# Nanobody mutations against a Streptomyces acyl carrier protein

Target, acyl carrier protein from Streptomyces: MISQEFTLDTLRDILRQSAGEPEHLPPDSEIAECTFEDIGYDSLARLEACGRIEREYGVSIDAELLRGTATPAELLAAVNGQLVQRVAS

Starting binder, a nanobody numbered sequentially along its chain: QVQLQESGGGLVQAGGSLRLSCAASGITISTHSAAWYRQTPGKQRERIAIIFSSGGTRYVDSVKGRFTISRDDAKNTMYLQMNSLIPEDTAVYYCNLSRVTNTVLIPFWGRGTQVTVSS

Here is the predicted structure of the unmutated complex.
Amino acid sequence: MISQEFTLDTLRDILRQSAGEPEHLPPDSEIAECTFEDIGYDSLARLEACGRIEREYGVSIDAELLRGTATPAELLAAVNGQLVQRVAS
Amino acid sequence: QVQLQESGGGLVQAGGSLRLSCAASGITISTHSAAWYRQTPGKQRERIAIIFSSGGTRYVDSVKGRFTISRDDAKNTMYLQMNSLIPEDTAVYYCNLSRVTNTVLIPFWGRGTQVTVSS
């Protein structure tokens, strides 16, 4: 069994590895509900991070979650929703 | 039991002001992200303002400079001050509280209050 928990910390690590640190990060207490545009991740960074998540977790990320107005919390919820469904079988 | 109660909506002429309130019971506003959403018929709800548990705020461009979100922790109430209203601000306004855990987003919603801006 190779399923792993997908957490906010894991998402932030993937974003950092894919695109580095944005110049002006929101505070840690706010970042999960800031938009990716507010955080400073451009469309290429979002696409690369989401591709890694899809490969590592075996999920499919809806195109609407690649928009700059999406938030880390929304992406977190979508991925974990799919992981829960897979375990049920 | 969590309840969110919006008030302060109504009919106002363009250029006018309104203050929306969202009183919370069964949940503490200051430990959540608190936000105002609005929805026009046939469109999805959009978040227009958020105040984080830290006290930081963010707004969408269409309301920036005109609307101010705030909260009164002693009254467990969130507010939206809406100035320089235009007809395009006509919508149902919803208060929202949310908390993000390390793995999930947990939202709570009010029932909404109508704001109508006439020209």

All structures and binding effects here come from computation, not measurement.

## Val104→Ala

For the binder carrying Val104→Ala, predicted association with the target is favored over the starting design. This CDR3 position only grazes target Leu76 with either side chain, so the contacts do not explain the gain. The variant becomes the incumbent, the best design so far and the basis for the next trial.

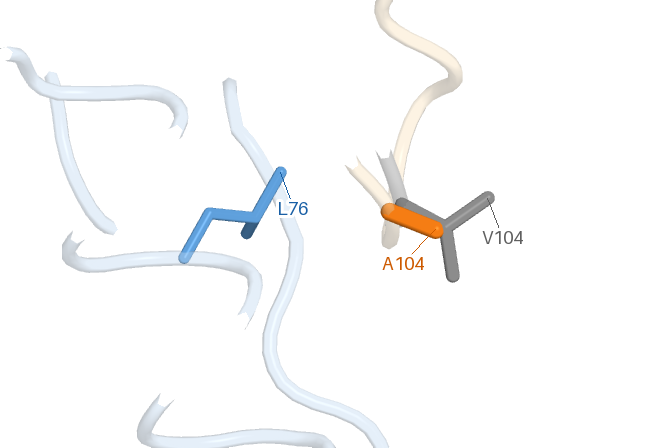
Val104→Ala beside target Leu76, with the old side chain in gray, the new one in orange and the target in blue. Only one of the repeated predictions is pictured each time, with dashes for its possible hydrogen bonds; only those that persist from model to model count as bonds in the text.

## Gly56→His

Gly56→His likely makes no difference to predicted binding. In CDR2, glycine sits at the fringe of target Glu30, whereas histidine lies against it and forms a hydrogen bond. The new bond may only repay the cost of taking water away from exposed polar groups. The incumbent stays.

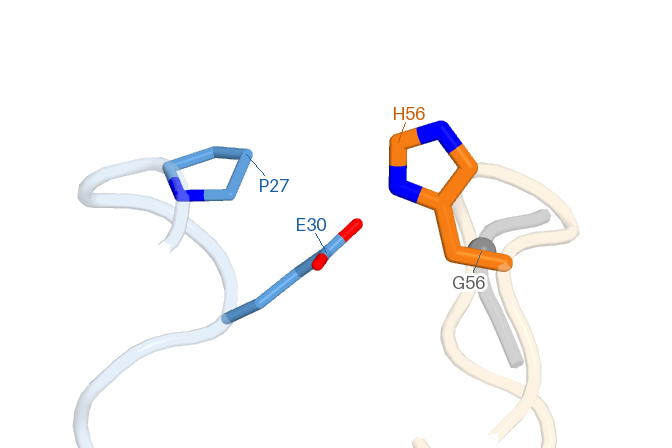
Gly56→His with target Pro27 and Glu30.

## Ser54→His

The Ser54→His variant shows much poorer predicted binding. The CDR2 serine hydrogen-bonds to Glu30 in a target loop. Histidine rests against Glu30 but bonds to target Ser29 instead, which suggests that a small hydroxyl suits this carboxylate better than a bulky ring does. Serine is retained.

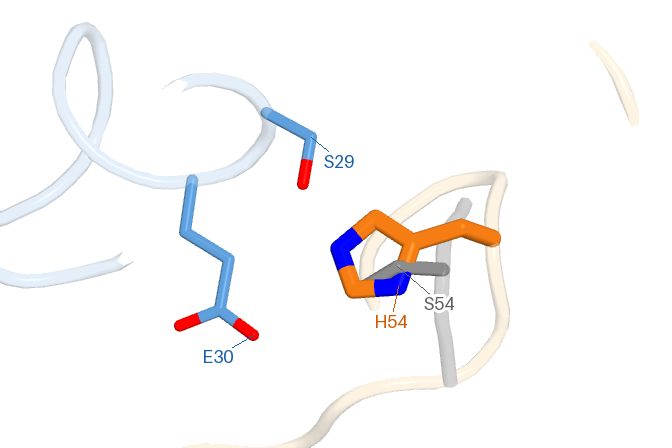
Ser54→His with target Ser29 and Glu30.

## Asn102→Leu

Asn102→Leu appears to leave predicted affinity far lower. The CDR3 asparagine lies against target Thr7 and hydrogen-bonds to the backbone of target Leu8 through both its main chain and its side chain. Leucine is similar in size but has no polar side-chain group, which probably removes an anchor. The variant cannot be placed reliably on the target and is dropped.

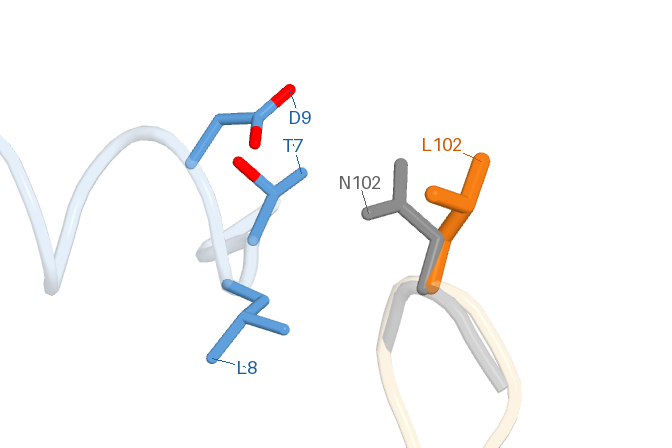
Asn102→Leu with target Thr7, Leu8 and Asp9.

## Phe52→Asn

With Phe52→Asn, predicted association is strongly disfavored relative to the incumbent. The CDR2 phenylalanine covers target Glu30, Glu33 and Cys34, while the asparagine variant has no dependable modelled position. Glutamates have nonpolar stems beneath their charged tips, and a broad ring probably covers these better than a short amide. Phenylalanine stays.

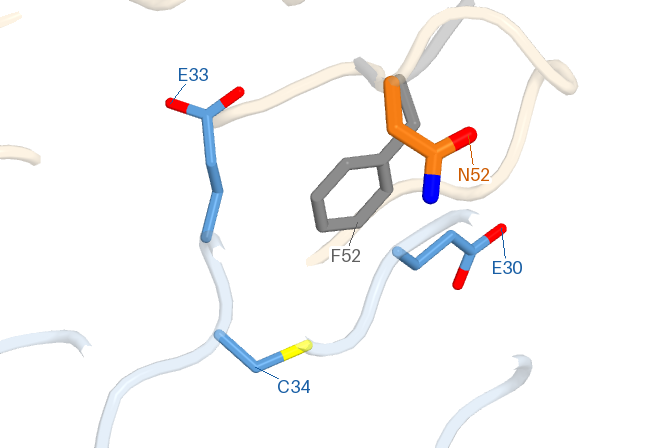
Phe52→Asn, overlaid on the earlier design's pose, with target Glu30, Glu33 and Cys34.

## Arg58→Ser

For Arg58→Ser, the prediction is much worse binding. The CDR2 arginine contacts target Cys34 and Asp38 and forms a salt bridge with the latter, while serine offers only a hydrogen bond to Asp38. Elsewhere, binder Arg47 gains a salt bridge to target Glu33 and binder Val100 loses contact with target Ala73. Arginine's reach and charge seem hard to replace on this acidic surface, and the incumbent stands.

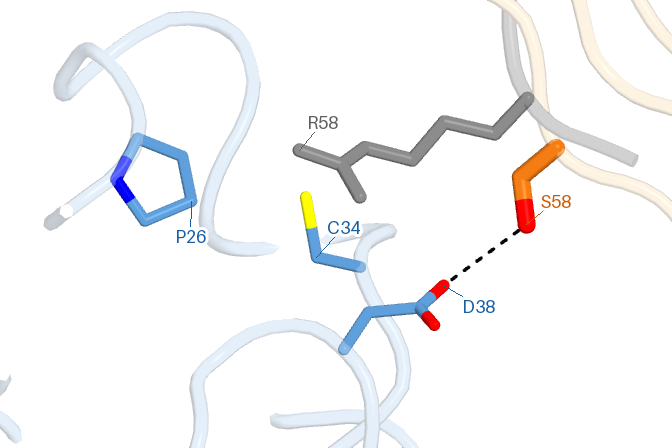
Arg58→Ser with target Pro26, Cys34 and Asp38.

## Leu105→Tyr

The Leu105→Tyr variant shows better predicted binding. The CDR3 leucine contacts target Ala73, and tyrosine extends to Ala77, a turn further along the same helix. These small alanines plausibly leave room for a flat ring.

Neighboring contacts also shift and may contribute. Binder Val100 reaches target Leu8, and binder Asn102 gains hydrogen bonds to the backbone and side chain of target Asp9, although binder Thr103 loses target Glu5. The variant becomes the incumbent, carrying Val104→Ala + Leu105→Tyr.

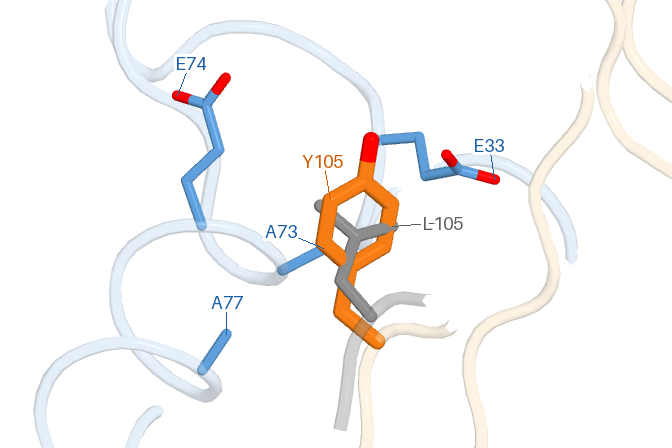
Leu105→Tyr with target Glu33, Ala73, Glu74 and Ala77.

## Pro107→Leu

Pro107→Leu appears to raise predicted affinity. Neither residue at this CDR3 position makes lasting contact with the target. However, binder Tyr105 now also touches target Glu33 and Glu74, while binder Val100 loses target Leu8 and binder Asn102 loses its bond to the target Asp9 side chain. Removing proline's backbone constraint may let the loop settle differently. The mutation joins the incumbent.

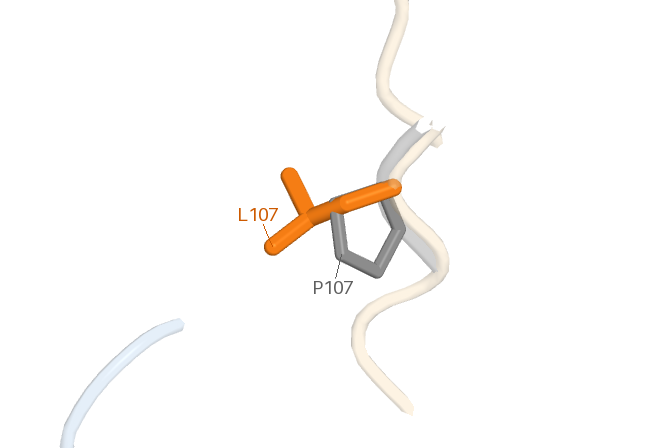
Pro107→Leu, with no target residue close enough to be drawn.

## Thr101→Val

For the binder carrying Thr101→Val, predicted association is disfavored relative to the incumbent. The CDR3 threonine only brushes target Leu8 and Leu76, and valine makes no persistent contact. Next door, binder Asn102 loses its contact with target Thr7 and its side-chain bonds to the backbone of target Leu8 and Asp9, while binder Thr103 comes to rest on target Thr7 and Asn80. Because valine and threonine are similar in shape, the hydroxyl may be what helps position the loop. Threonine is kept.

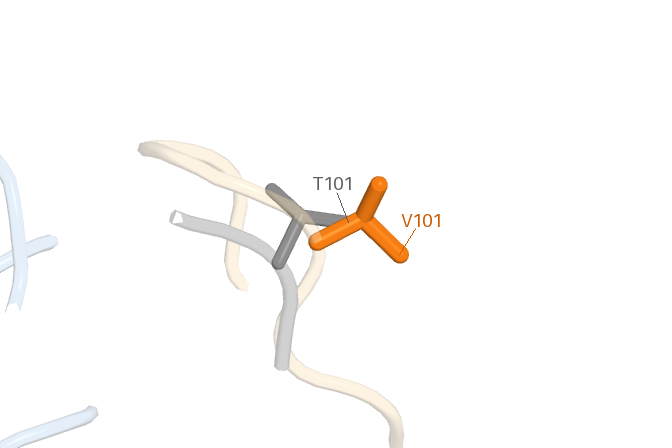
Thr101→Val, with no target residue close enough to be drawn.

## Tyr105→His

Tyr105→His is predicted to worsen binding. Tyrosine spans target Glu33, Ala73, Glu74 and Ala77. Histidine keeps Ala73 and hydrogen-bonds to Glu33 but loses the other contacts, while binder Thr103 gains target Thr7. The new bond apparently does not make up for the smaller ring's reduced coverage, and the incumbent is unchanged.

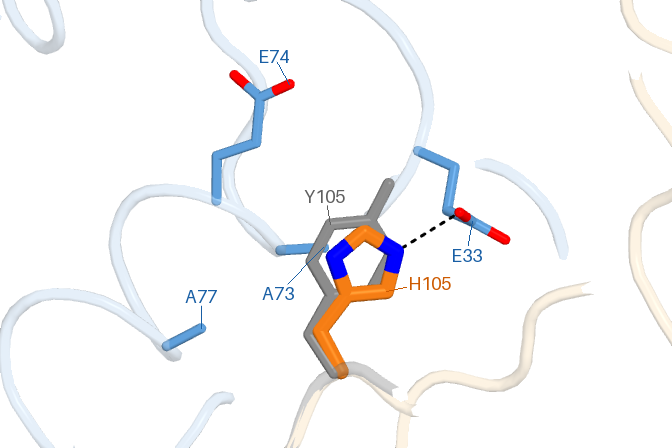
Tyr105→His with target Glu33, Ala73, Glu74 and Ala77.

## Tyr105→Pro

The Tyr105→Pro variant shows far poorer predicted binding. Proline still meets target Ala73 and Ala77 but reaches neither Glu33 nor Glu74. Beyond covering less surface, it restricts the backbone and may strain CDR3. It is not carried forward.

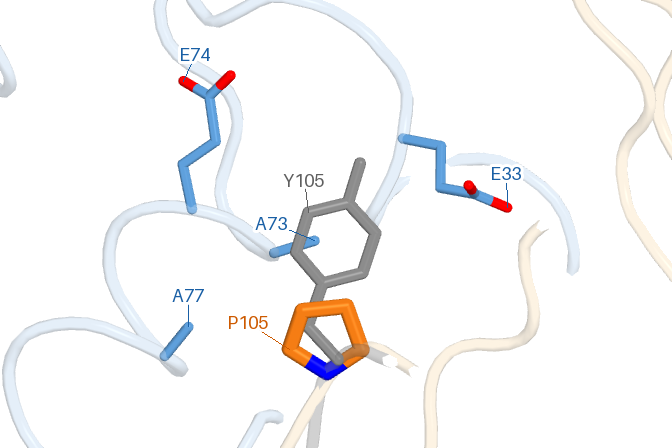
Tyr105→Pro with target Glu33, Ala73, Glu74 and Ala77.

## Tyr105→Asn

Tyr105→Asn appears to lower predicted affinity sharply. Of tyrosine's target contacts, only Ala73 remains, and binder Asn102 loses its bond to the backbone of target Asp9. A short polar amide is probably a poor match for the helix's methyl groups. The incumbent keeps tyrosine.

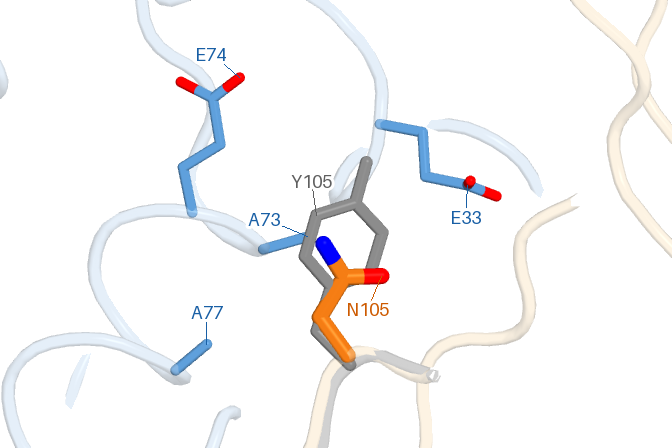
Tyr105→Asn with target Glu33, Ala73, Glu74 and Ala77.

## Val100→Asp

With Val100→Asp, predicted association is heavily disfavored relative to the incumbent. The CDR3 valine nestles among target Ala32, Glu33 and Ala73, whereas the aspartate variant yields no trustworthy arrangement with the target. A carboxylate here would likely be both shielded from water by the alanines and repelled by Glu33. Valine stays.

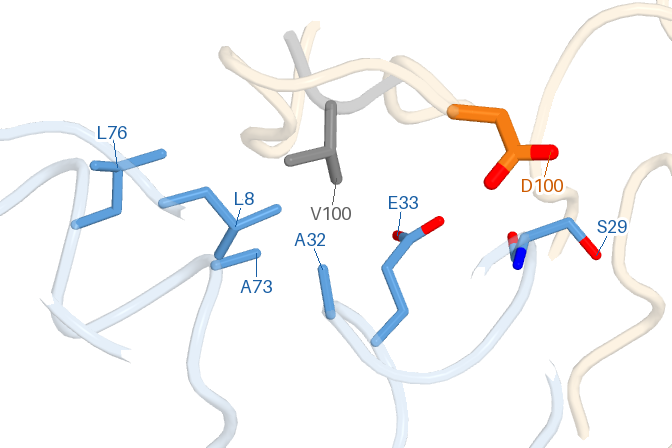
Val100→Asp, overlaid on the earlier design's pose, with target Leu8, Ser29, Ala32, Glu33, Ala73 and Leu76.

## Asn102→Tyr

The prediction for Asn102→Tyr is much worse binding. Tyrosine preserves the contact with target Thr7 and the main-chain bond to target Leu8, and binder Thr103 also gains Thr7. What disappears is the side-chain bonding to the backbone of target Leu8 and Asp9. Together with the leucine trial, this points to the compact amide as the important feature, and the mutation is dropped.

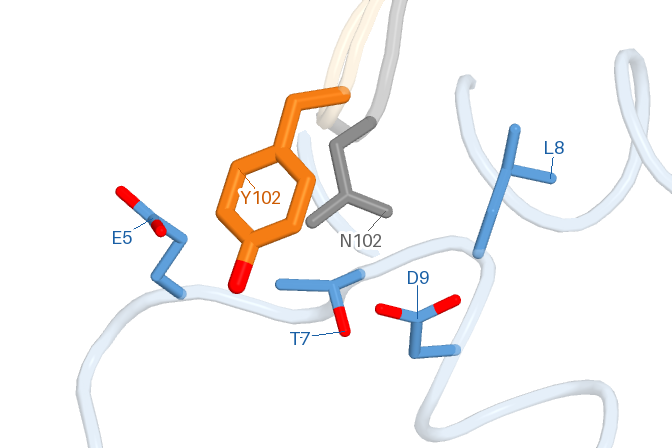
Asn102→Tyr with target Glu5, Thr7, Leu8 and Asp9.

## Tyr105→Val

The Tyr105→Val variant shows poorer predicted binding. Valine contacts target Ala73 and Ala77 but falls short of Glu33 and Glu74. Proline touches the same residues yet fares worse, consistent with an added backbone penalty in that variant. Tyrosine, the largest side chain tried here, is retained.

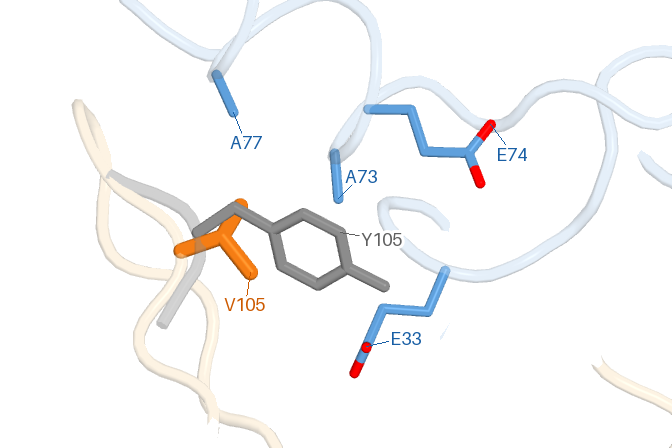
Tyr105→Val with target Glu33, Ala73, Glu74 and Ala77.

## Phe52→Asp

Phe52→Asp appears to leave predicted affinity far lower. The ring's contacts with target Glu30 and Glu33 give way to an uncertain placement of the binder. Charge repulsion may contribute, but neutral asparagine also fares very poorly, so loss of the ring is the likelier shared cause. The incumbent stands.

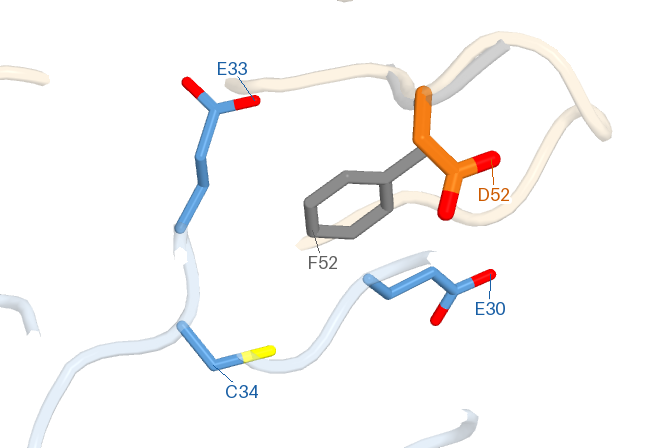
Phe52→Asp, overlaid on the earlier design's pose, with target Glu30, Glu33 and Cys34.

## The resulting design

The best design overall carries Val104→Ala + Leu105→Tyr + Pro107→Leu. It is predicted to bind far better than the starting nanobody, and its interface is modelled with confidence.

Final sequence: QVQLQESGGGLVQAGGSLRLSCAASGITISTHSAAWYRQTPGKQRERIAIIFSSGGTRYVDSVKGRFTISRDDAKNTMYLQMNSLIPEDTAVYYCNLSRVTNTAYILFWGRGTQVTVSS

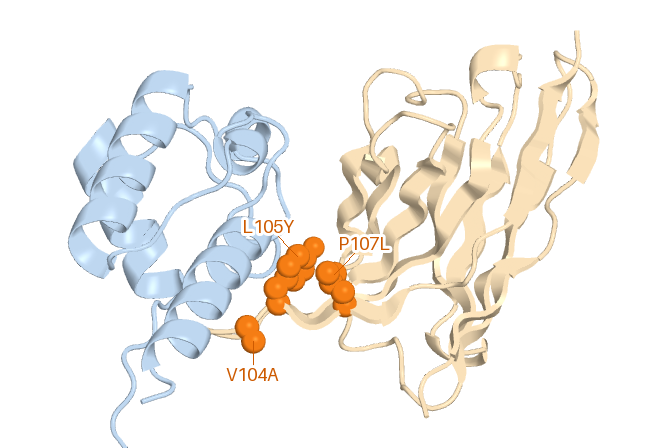
The final complex, with the target in pale blue, the binder in pale orange and the side chains that differ from the start as orange spheres.

## What the predictions favor against this target

At the target's acidic Glu30 and Glu33 loop and nearby Asp38, the predictions favor nonpolar cover combined with well-placed polar partners. On the binder, that means an aromatic ring at 52, a small hydroxyl at 54 for Glu30 and a long cationic side chain at 58 for Asp38. Binder Ser33, Arg47, Ile50 and Ser98 also engage target Glu33, and binder Gln44 bonds to target Glu64, but no trial tests these positions.

In CDR3, they favor a compact nonpolar residue at 100 against target Ala32 and Ala73, and tyrosine at 105 to reach from target Glu33 across the Ala73 to Ala77 helix. Asparagine is preferred at 102 for the backbone of target Leu8 and Asp9, next to the untested binder Thr103, which contacts target Glu5 and Asn80. Thr101, Ala104 and Leu107 of the binder are favored despite little or no direct contact, possibly through loop shape.

The changes to avoid are aspartate at binder position 100, short polar or acidic residues at 52, added bulk at 54, loss of the arginine at 58 or the amide at 102, and smaller side chains at 105. A new hydrogen bond alone, as histidine supplies at 56 or 105, does not ensure better predicted binding.